The target was a bacterial DUF2283 domain-containing protein, of which the sequence used may be a single domain. Its binding site lay across several strands, a helical segment and the adjoining loops.

Target sequence: MKSVLLGVRGLDFPGGDGRRVEGTQLFLAYPSEGVIGQESCKVFVQPNSCPSNIQDYIGAEIDVAYNNKGKVIGIEL

Starting binder, a helical miniprotein of 77 residues: NNSAKKRTEIIFILIMLIAAKRKLRKIRNQKKLIREFRRLVRRFKRLLKGGATVAQLRRLRRLLRRFFRRVIRALNQ

The binder's first helix ran from target P31 and Q38, past V4 and G59, to D56. Its third helix faced target D56 and Y57, the strand from G59 to D63, and the end of the chain at E76 and L77. All structures were computed, and every effect described reflects how a prediction rated the interface, with nothing measured. Each mutant was compared with its parent, the best design up to that point.

## I to F at position 72

Binder I72, on the third helix, rested against target D56 and Y57. Replacing it with phenylalanine was predicted to be severely damaging. The mutant could not be placed reliably on the target, possibly because the ring needed more room than this spot offered.

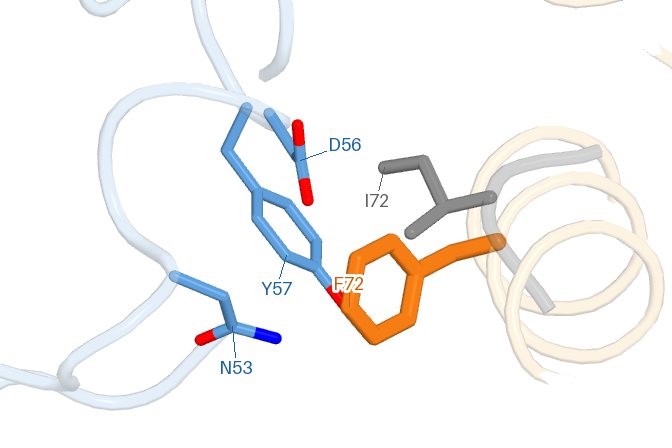
I to F at position 72, with the old side chain in gray, the new one in orange, and target N53, D56 and Y57 in blue. In every panel, a dashed line is a polar contact in that particular model; a bond that most other predictions lack is treated as absent in the text.

## I to A at position 72

The same isoleucine, lying against target D56 and Y57, was cut back to alanine. This mutant was predicted to bind more weakly. A72 reached only Y57, and binder F12 lost contact with target A29. A lone methyl group probably left the space underfilled.

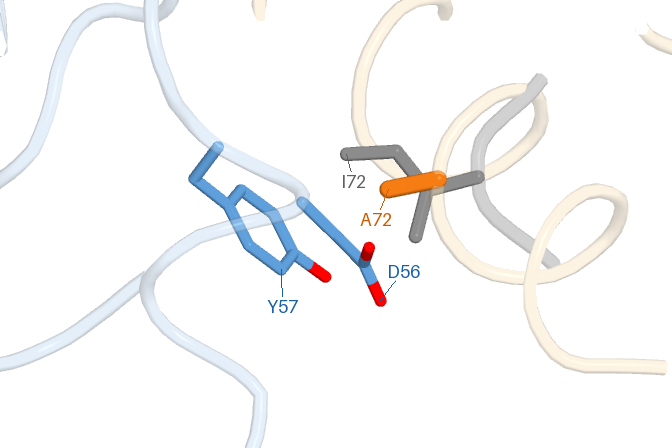
I to A at position 72, beside target D56 and Y57.

## F to Y at position 12

Binder F12, on the first helix, lay among target V4, A29, Y30, P31 and Q38. Adding a hydroxyl to make tyrosine was predicted to be damaging. Y12 kept most of these neighbours, reached target E61 and hydrogen-bonded to the A29 backbone. That bond may not have repaid the cost of taking the hydroxyl out of water.

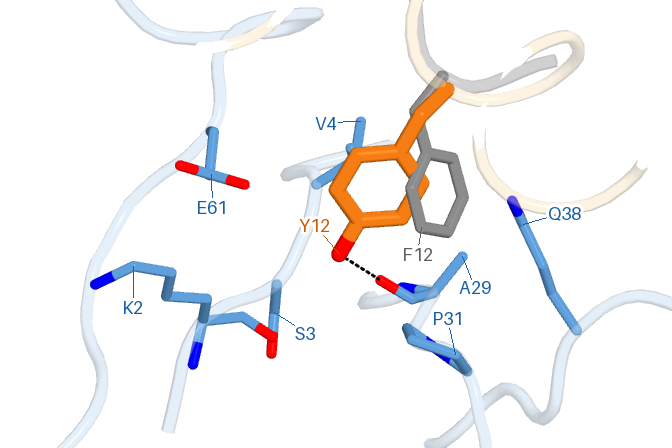
F to Y at position 12, among target V4, A29, P31, Q38 and E61.

## K to H at position 23

Histidine replaced binder K23, which hydrogen-bonded to the backbone of target D56. Weaker binding was predicted. H23 kept the bond and leaned on D56, but binder T8 parted from target P31, and binder F68 from target G59. The shorter, mostly neutral side chain may have shifted the binder while offering less attraction to the aspartate.

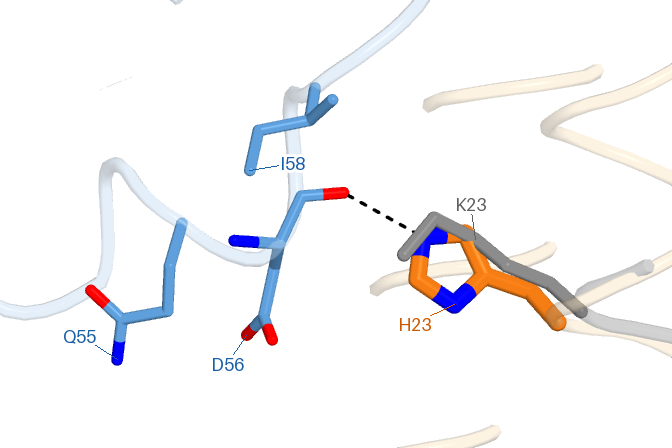
K to H at position 23, near target Q55, D56 and I58.

## I to V at position 72

Valine shortened binder I72 by one carbon where it met target D56 and Y57. The mutation was predicted to be advantageous, and this mutant became the parent. V72 retained both partners, while binder F68 gained contact with Y57. The smaller branched group plausibly filled the space while letting the helix settle closer.

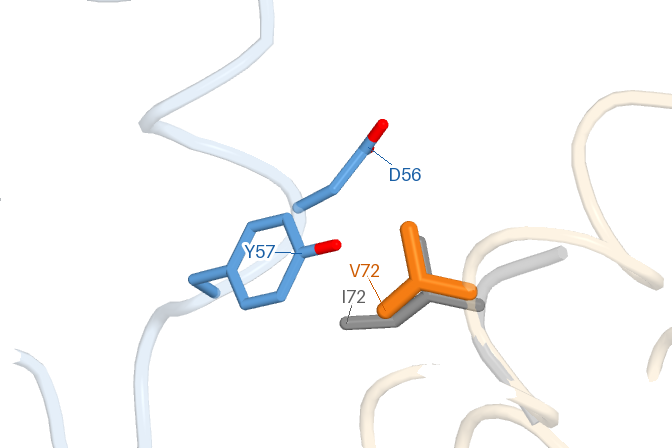
I to V at position 72, beside target D56 and Y57.

## F to N at position 68

Binder F68, whose ring covered target Y57, G59 and A60, became asparagine. The mutant was predicted to bind far more weakly. N68 only grazed Y57 and A60, although binder K23 gained a hydrogen bond to the target I58 backbone. A small polar amide was probably a poor substitute for a broad nonpolar face.

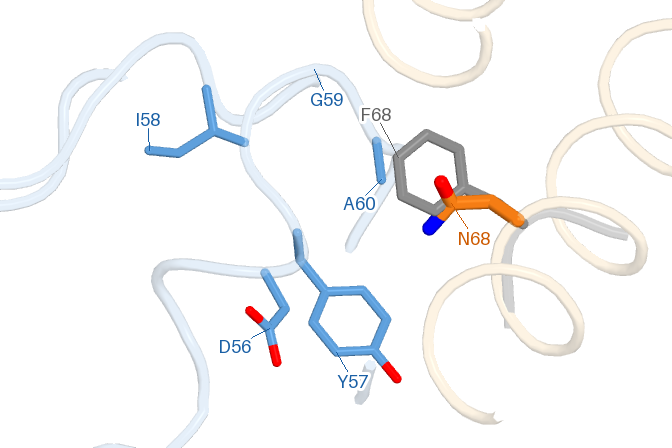
F to N at position 68, with target Y57, G59 and A60.

## K to E at position 23

Glutamate reversed the charge of binder K23, which in this parent touched target D56 and bonded to its backbone. The change was predicted to be highly damaging, and no dependable arrangement of the complex emerged. Glutamate cannot donate lysine's hydrogen bond, and it was probably repelled by D56.

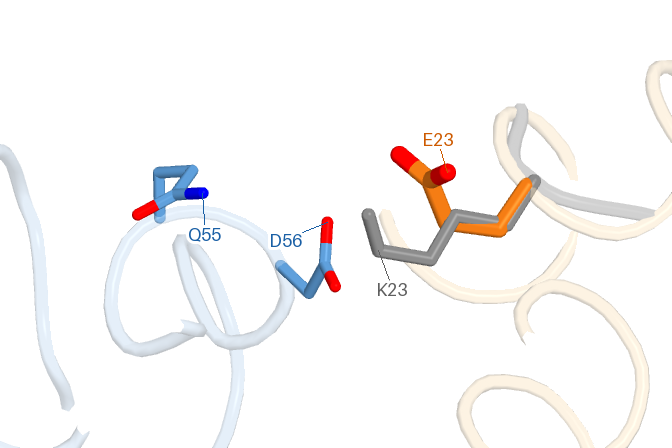
K to E at position 23, overlaid on the parent's pose near target Q55 and D56.

## R to I at position 69

Binder R69 hydrogen-bonded to the backbone of the target's terminal residue, L77. With isoleucine in its place, the binder was predicted to bind more weakly. I69 merely brushed target Y57 and L77, suggesting that the position needed arginine's reach and hydrogen-bond donors.

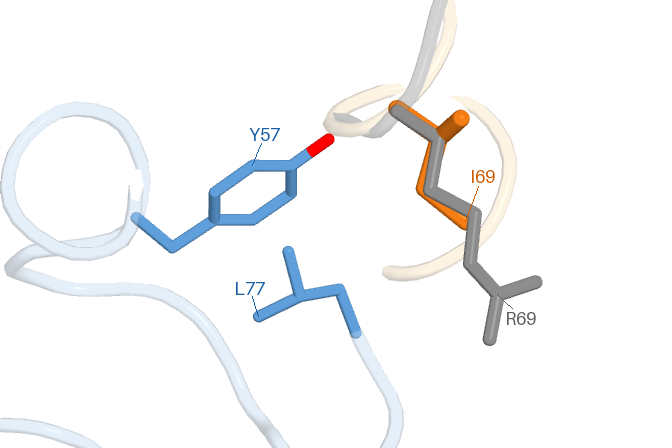
R to I at position 69, near target Y57 and L77.

## V to Y at position 72

Tyrosine replaced binder V72 against target D56 and Y57. This was predicted to be strongly damaging, and the binder's placement became uncertain. Together with the phenylalanine mutant, it suggested that aromatic rings were too bulky here.

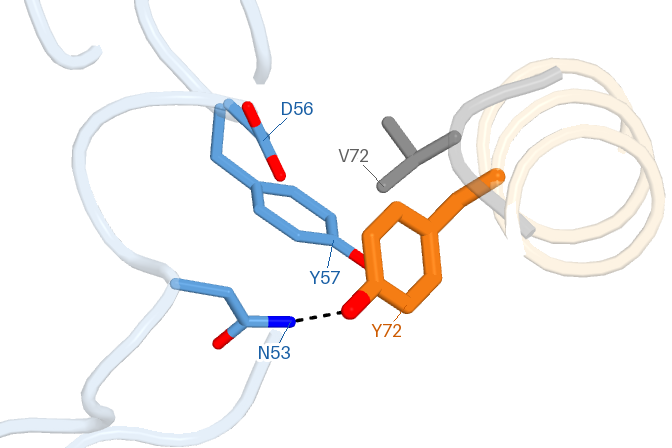
V to Y at position 72, with target N53, D56 and Y57.

## R to A at position 61

Binder R61 lay against target E61 and formed a salt bridge with it. Truncation to alanine was predicted to be tolerated, with little change, and the parent was retained. A61 had no persistent partner, while binder M16 gained contact with target A60. The bridge may have been dispensable because binder R65 also paired with E61.

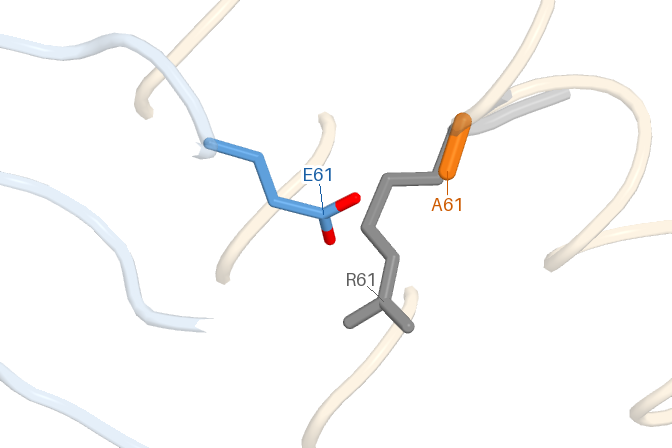
R to A at position 61, opposite target E61.

## F to Y at position 68

A hydroxyl was added to binder F68, the ring over target Y57, G59 and A60. Much weaker binding was predicted, with no trustworthy bound structure. The ring's tip may have had neither room nor a hydrogen-bond partner for the added group.

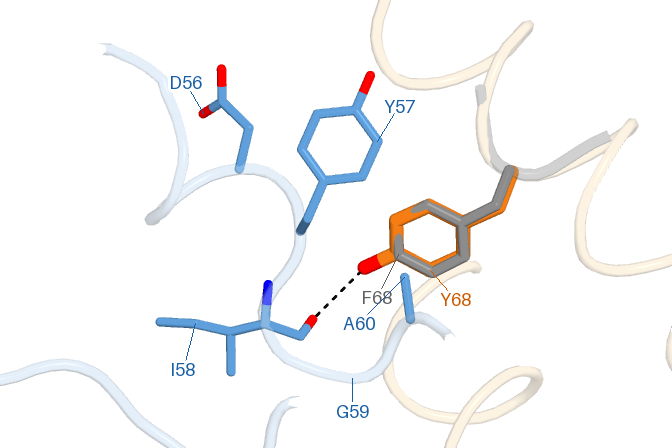
F to Y at position 68, alongside target D56 through A60.

## F to K at position 68

Lysine took the place of binder F68 on the same target patch of Y57, G59 and A60. The mutation was predicted to be severely damaging and left the binding geometry unresolved. A flexible charged chain probably could not reproduce the ring's flat packing and would have been costly to bury.

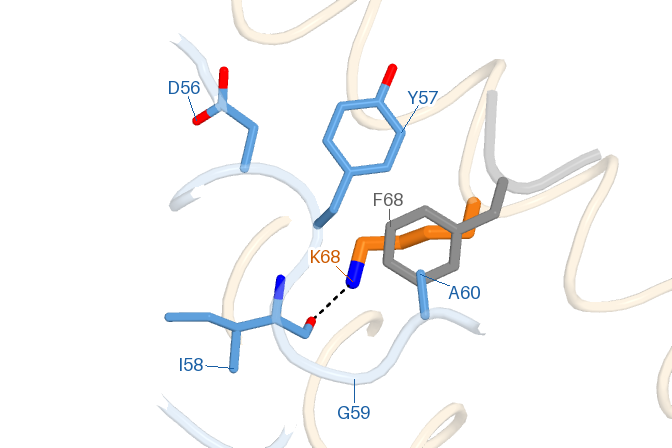
F to K at position 68, alongside target D56 through A60.

## R to L at position 65

Binder R65 formed salt bridges with target E61 and D63, hydrogen-bonded to the backbones of E61 and E76, and lay against E61 and I62, close to the positive K2. Its leucine mutant was predicted to bind far more weakly. L65 made only glancing contact with target A60 and E61. Binder T8 and F12 also lost target P31, and F12 lost Y30, so the arginine's polar network may have helped seat the whole binder.

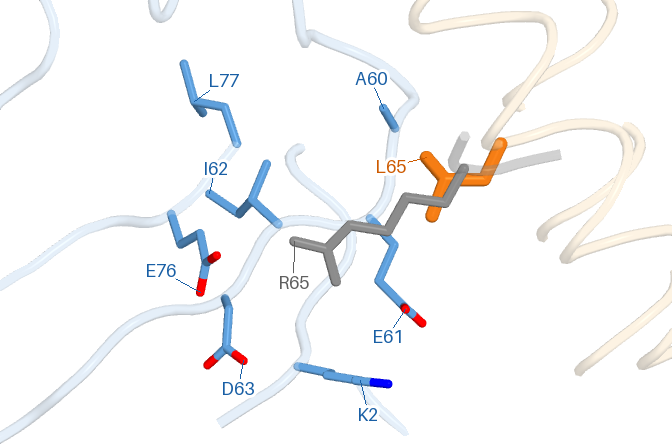
R to L at position 65, with target A60, E61, I62, D63 and E76.

## F to H at position 12

Histidine replaced binder F12 amid target V4, A29, Y30, P31 and Q38. The mutation was predicted to be damaging. H12 touched only target V4 and E61, and a hydrogen bond from binder T8 to target Q38 disappeared. The smaller, more polar ring seemed unable to span both strand and loops.

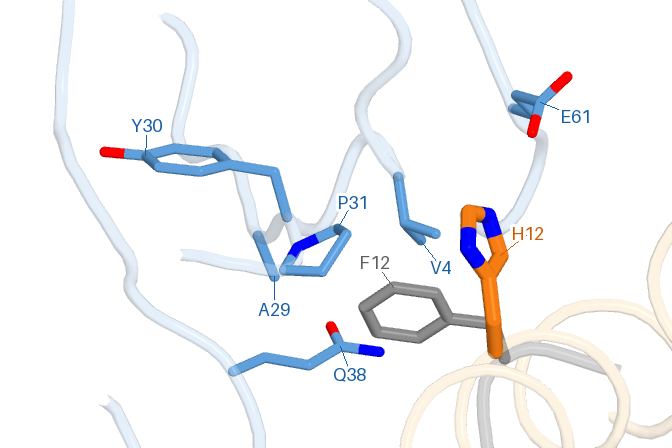
F to H at position 12, among target V4, A29, Y30, P31, Q38 and E61.

## I to H at position 15

Binder I15, which touched target G59 from the first helix, became histidine. The mutant was predicted to bind more tightly and became the parent, carrying V72 with it. H15 lay against target V4. Binder I11 gained target Q38 as binder T8 lost its bond there, and F12 exchanged target A29 and Y30 for K2 and S3. The benefit may have come from this reseating of the helix, though no single contact explained it.

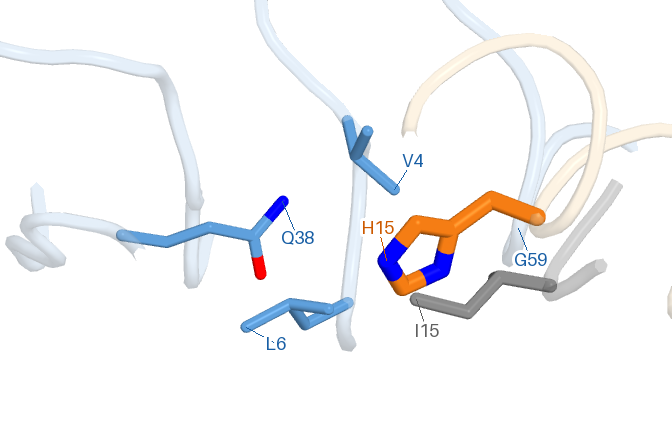
I to H at position 15, near target V4, L6, Q38 and G59.

## M to Q at position 16

Binder M16, resting on target A60 and E61, was changed to the similarly sized glutamine. This was predicted to be tolerated without clear gain, so the parent stood. Q16 kept A60 and hydrogen-bonded to the E61 backbone, while binder R65 lost its own bond to that backbone. The exchange may have roughly cancelled out, even with added contacts from binder A19 and K23.

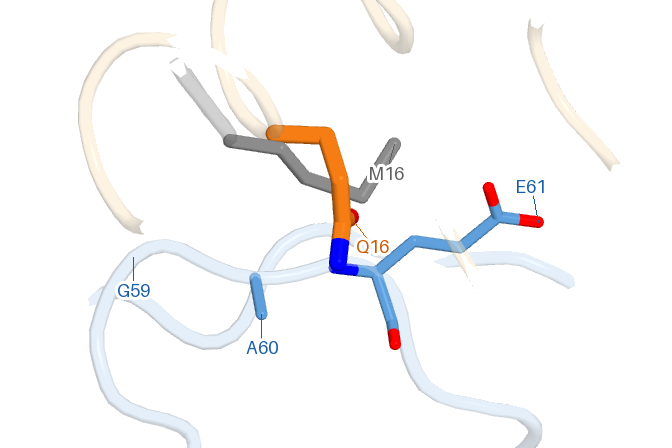
M to Q at position 16, beside target G59, A60 and E61.

## R to D at position 65

Aspartate replaced binder R65, the partner of target E61, I62, D63 and E76. The charge reversal was predicted to be very damaging, and no reliable complex was obtained. A short acidic side chain presumably forfeited the hydrogen bonds and repelled E61 and D63.

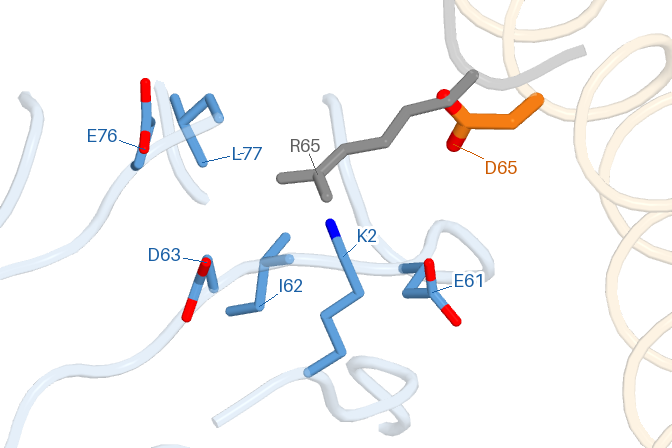
R to D at position 65, with target K2, E61, I62, D63 and E76.

## A to G at position 19

Glycine removed the methyl group with which binder A19 touched target G59. Predicted binding was essentially unchanged, and the mutation was not carried forward. G19 made no lasting contact, but binder F68 picked up G59, perhaps offsetting a small loss.

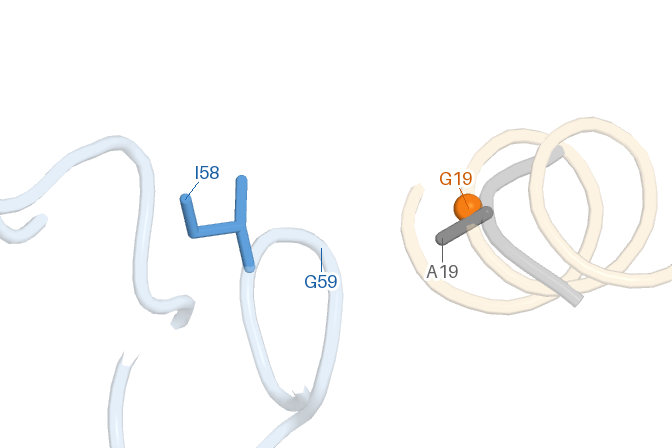
A to G at position 19, near target I58 and G59.

## F to T at position 12

In the current parent, binder F12 contacted target K2, S3, V4, P31 and E61. The threonine mutant was predicted to bind more weakly. T12 retained only V4 and E61, although binder R61 added packing against E61. The small side chain probably covered too little of this broad patch.

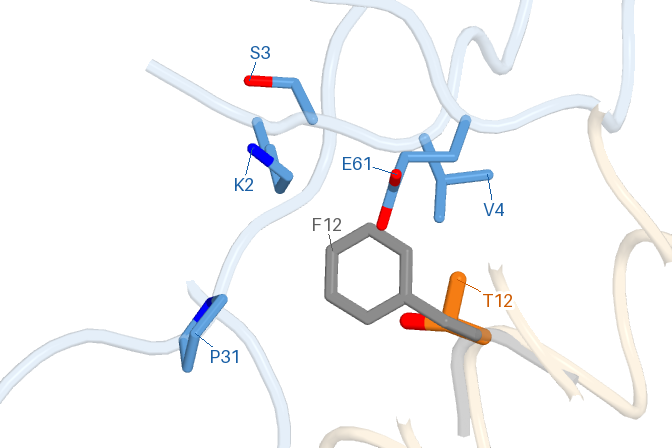
F to T at position 12, among target K2, S3, V4, P31 and E61.

## The resulting design

The best design combined I to V at position 72 with I to H at position 15. Its interface was modelled with confidence, and it was predicted to bind much more tightly than the starting binder.

Final sequence: NNSAKKRTEIIFILHMLIAAKRKLRKIRNQKKLIREFRRLVRRFKRLLKGGATVAQLRRLRRLLRRFFRRVVRALNQ

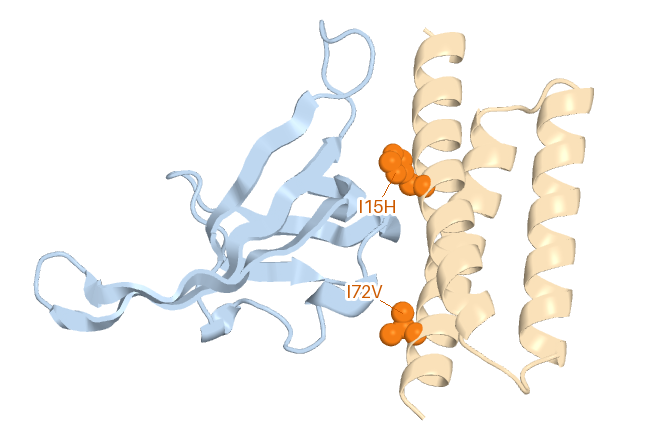
The whole final complex, with the target in pale blue, the binder in pale orange and the side chains that differ from the start as orange spheres.

## What the predictions favored

On the binder's third helix, the predictions favored arginine at 65 to engage target E61, D63 and the nearby backbone, and phenylalanine at 68 to cover target Y57 and A60. Every replacement tried at either position carried a large predicted penalty. Position 72 called for a compact branched side chain, with valine ahead of isoleucine and alanine apparently too small. Arginine at 69 was preferred for reaching the backbone of target L77.

On the first helix, they favored phenylalanine at 12 over tyrosine, histidine or threonine, histidine over isoleucine at 15 beside target V4, and lysine at 23 next to target D56. Binder positions 16, 19 and 61 each accepted the one substitution tried, so a visible contact, even a salt bridge, did not always mark an essential residue.

The changes to avoid, by these predictions, were acidic residues at binder positions 23 and 65, aliphatic replacements for the arginines at 65 and 69, aromatic bulk at 72, and polar substitutes for the phenylalanines at 12 and 68, even one as close as tyrosine.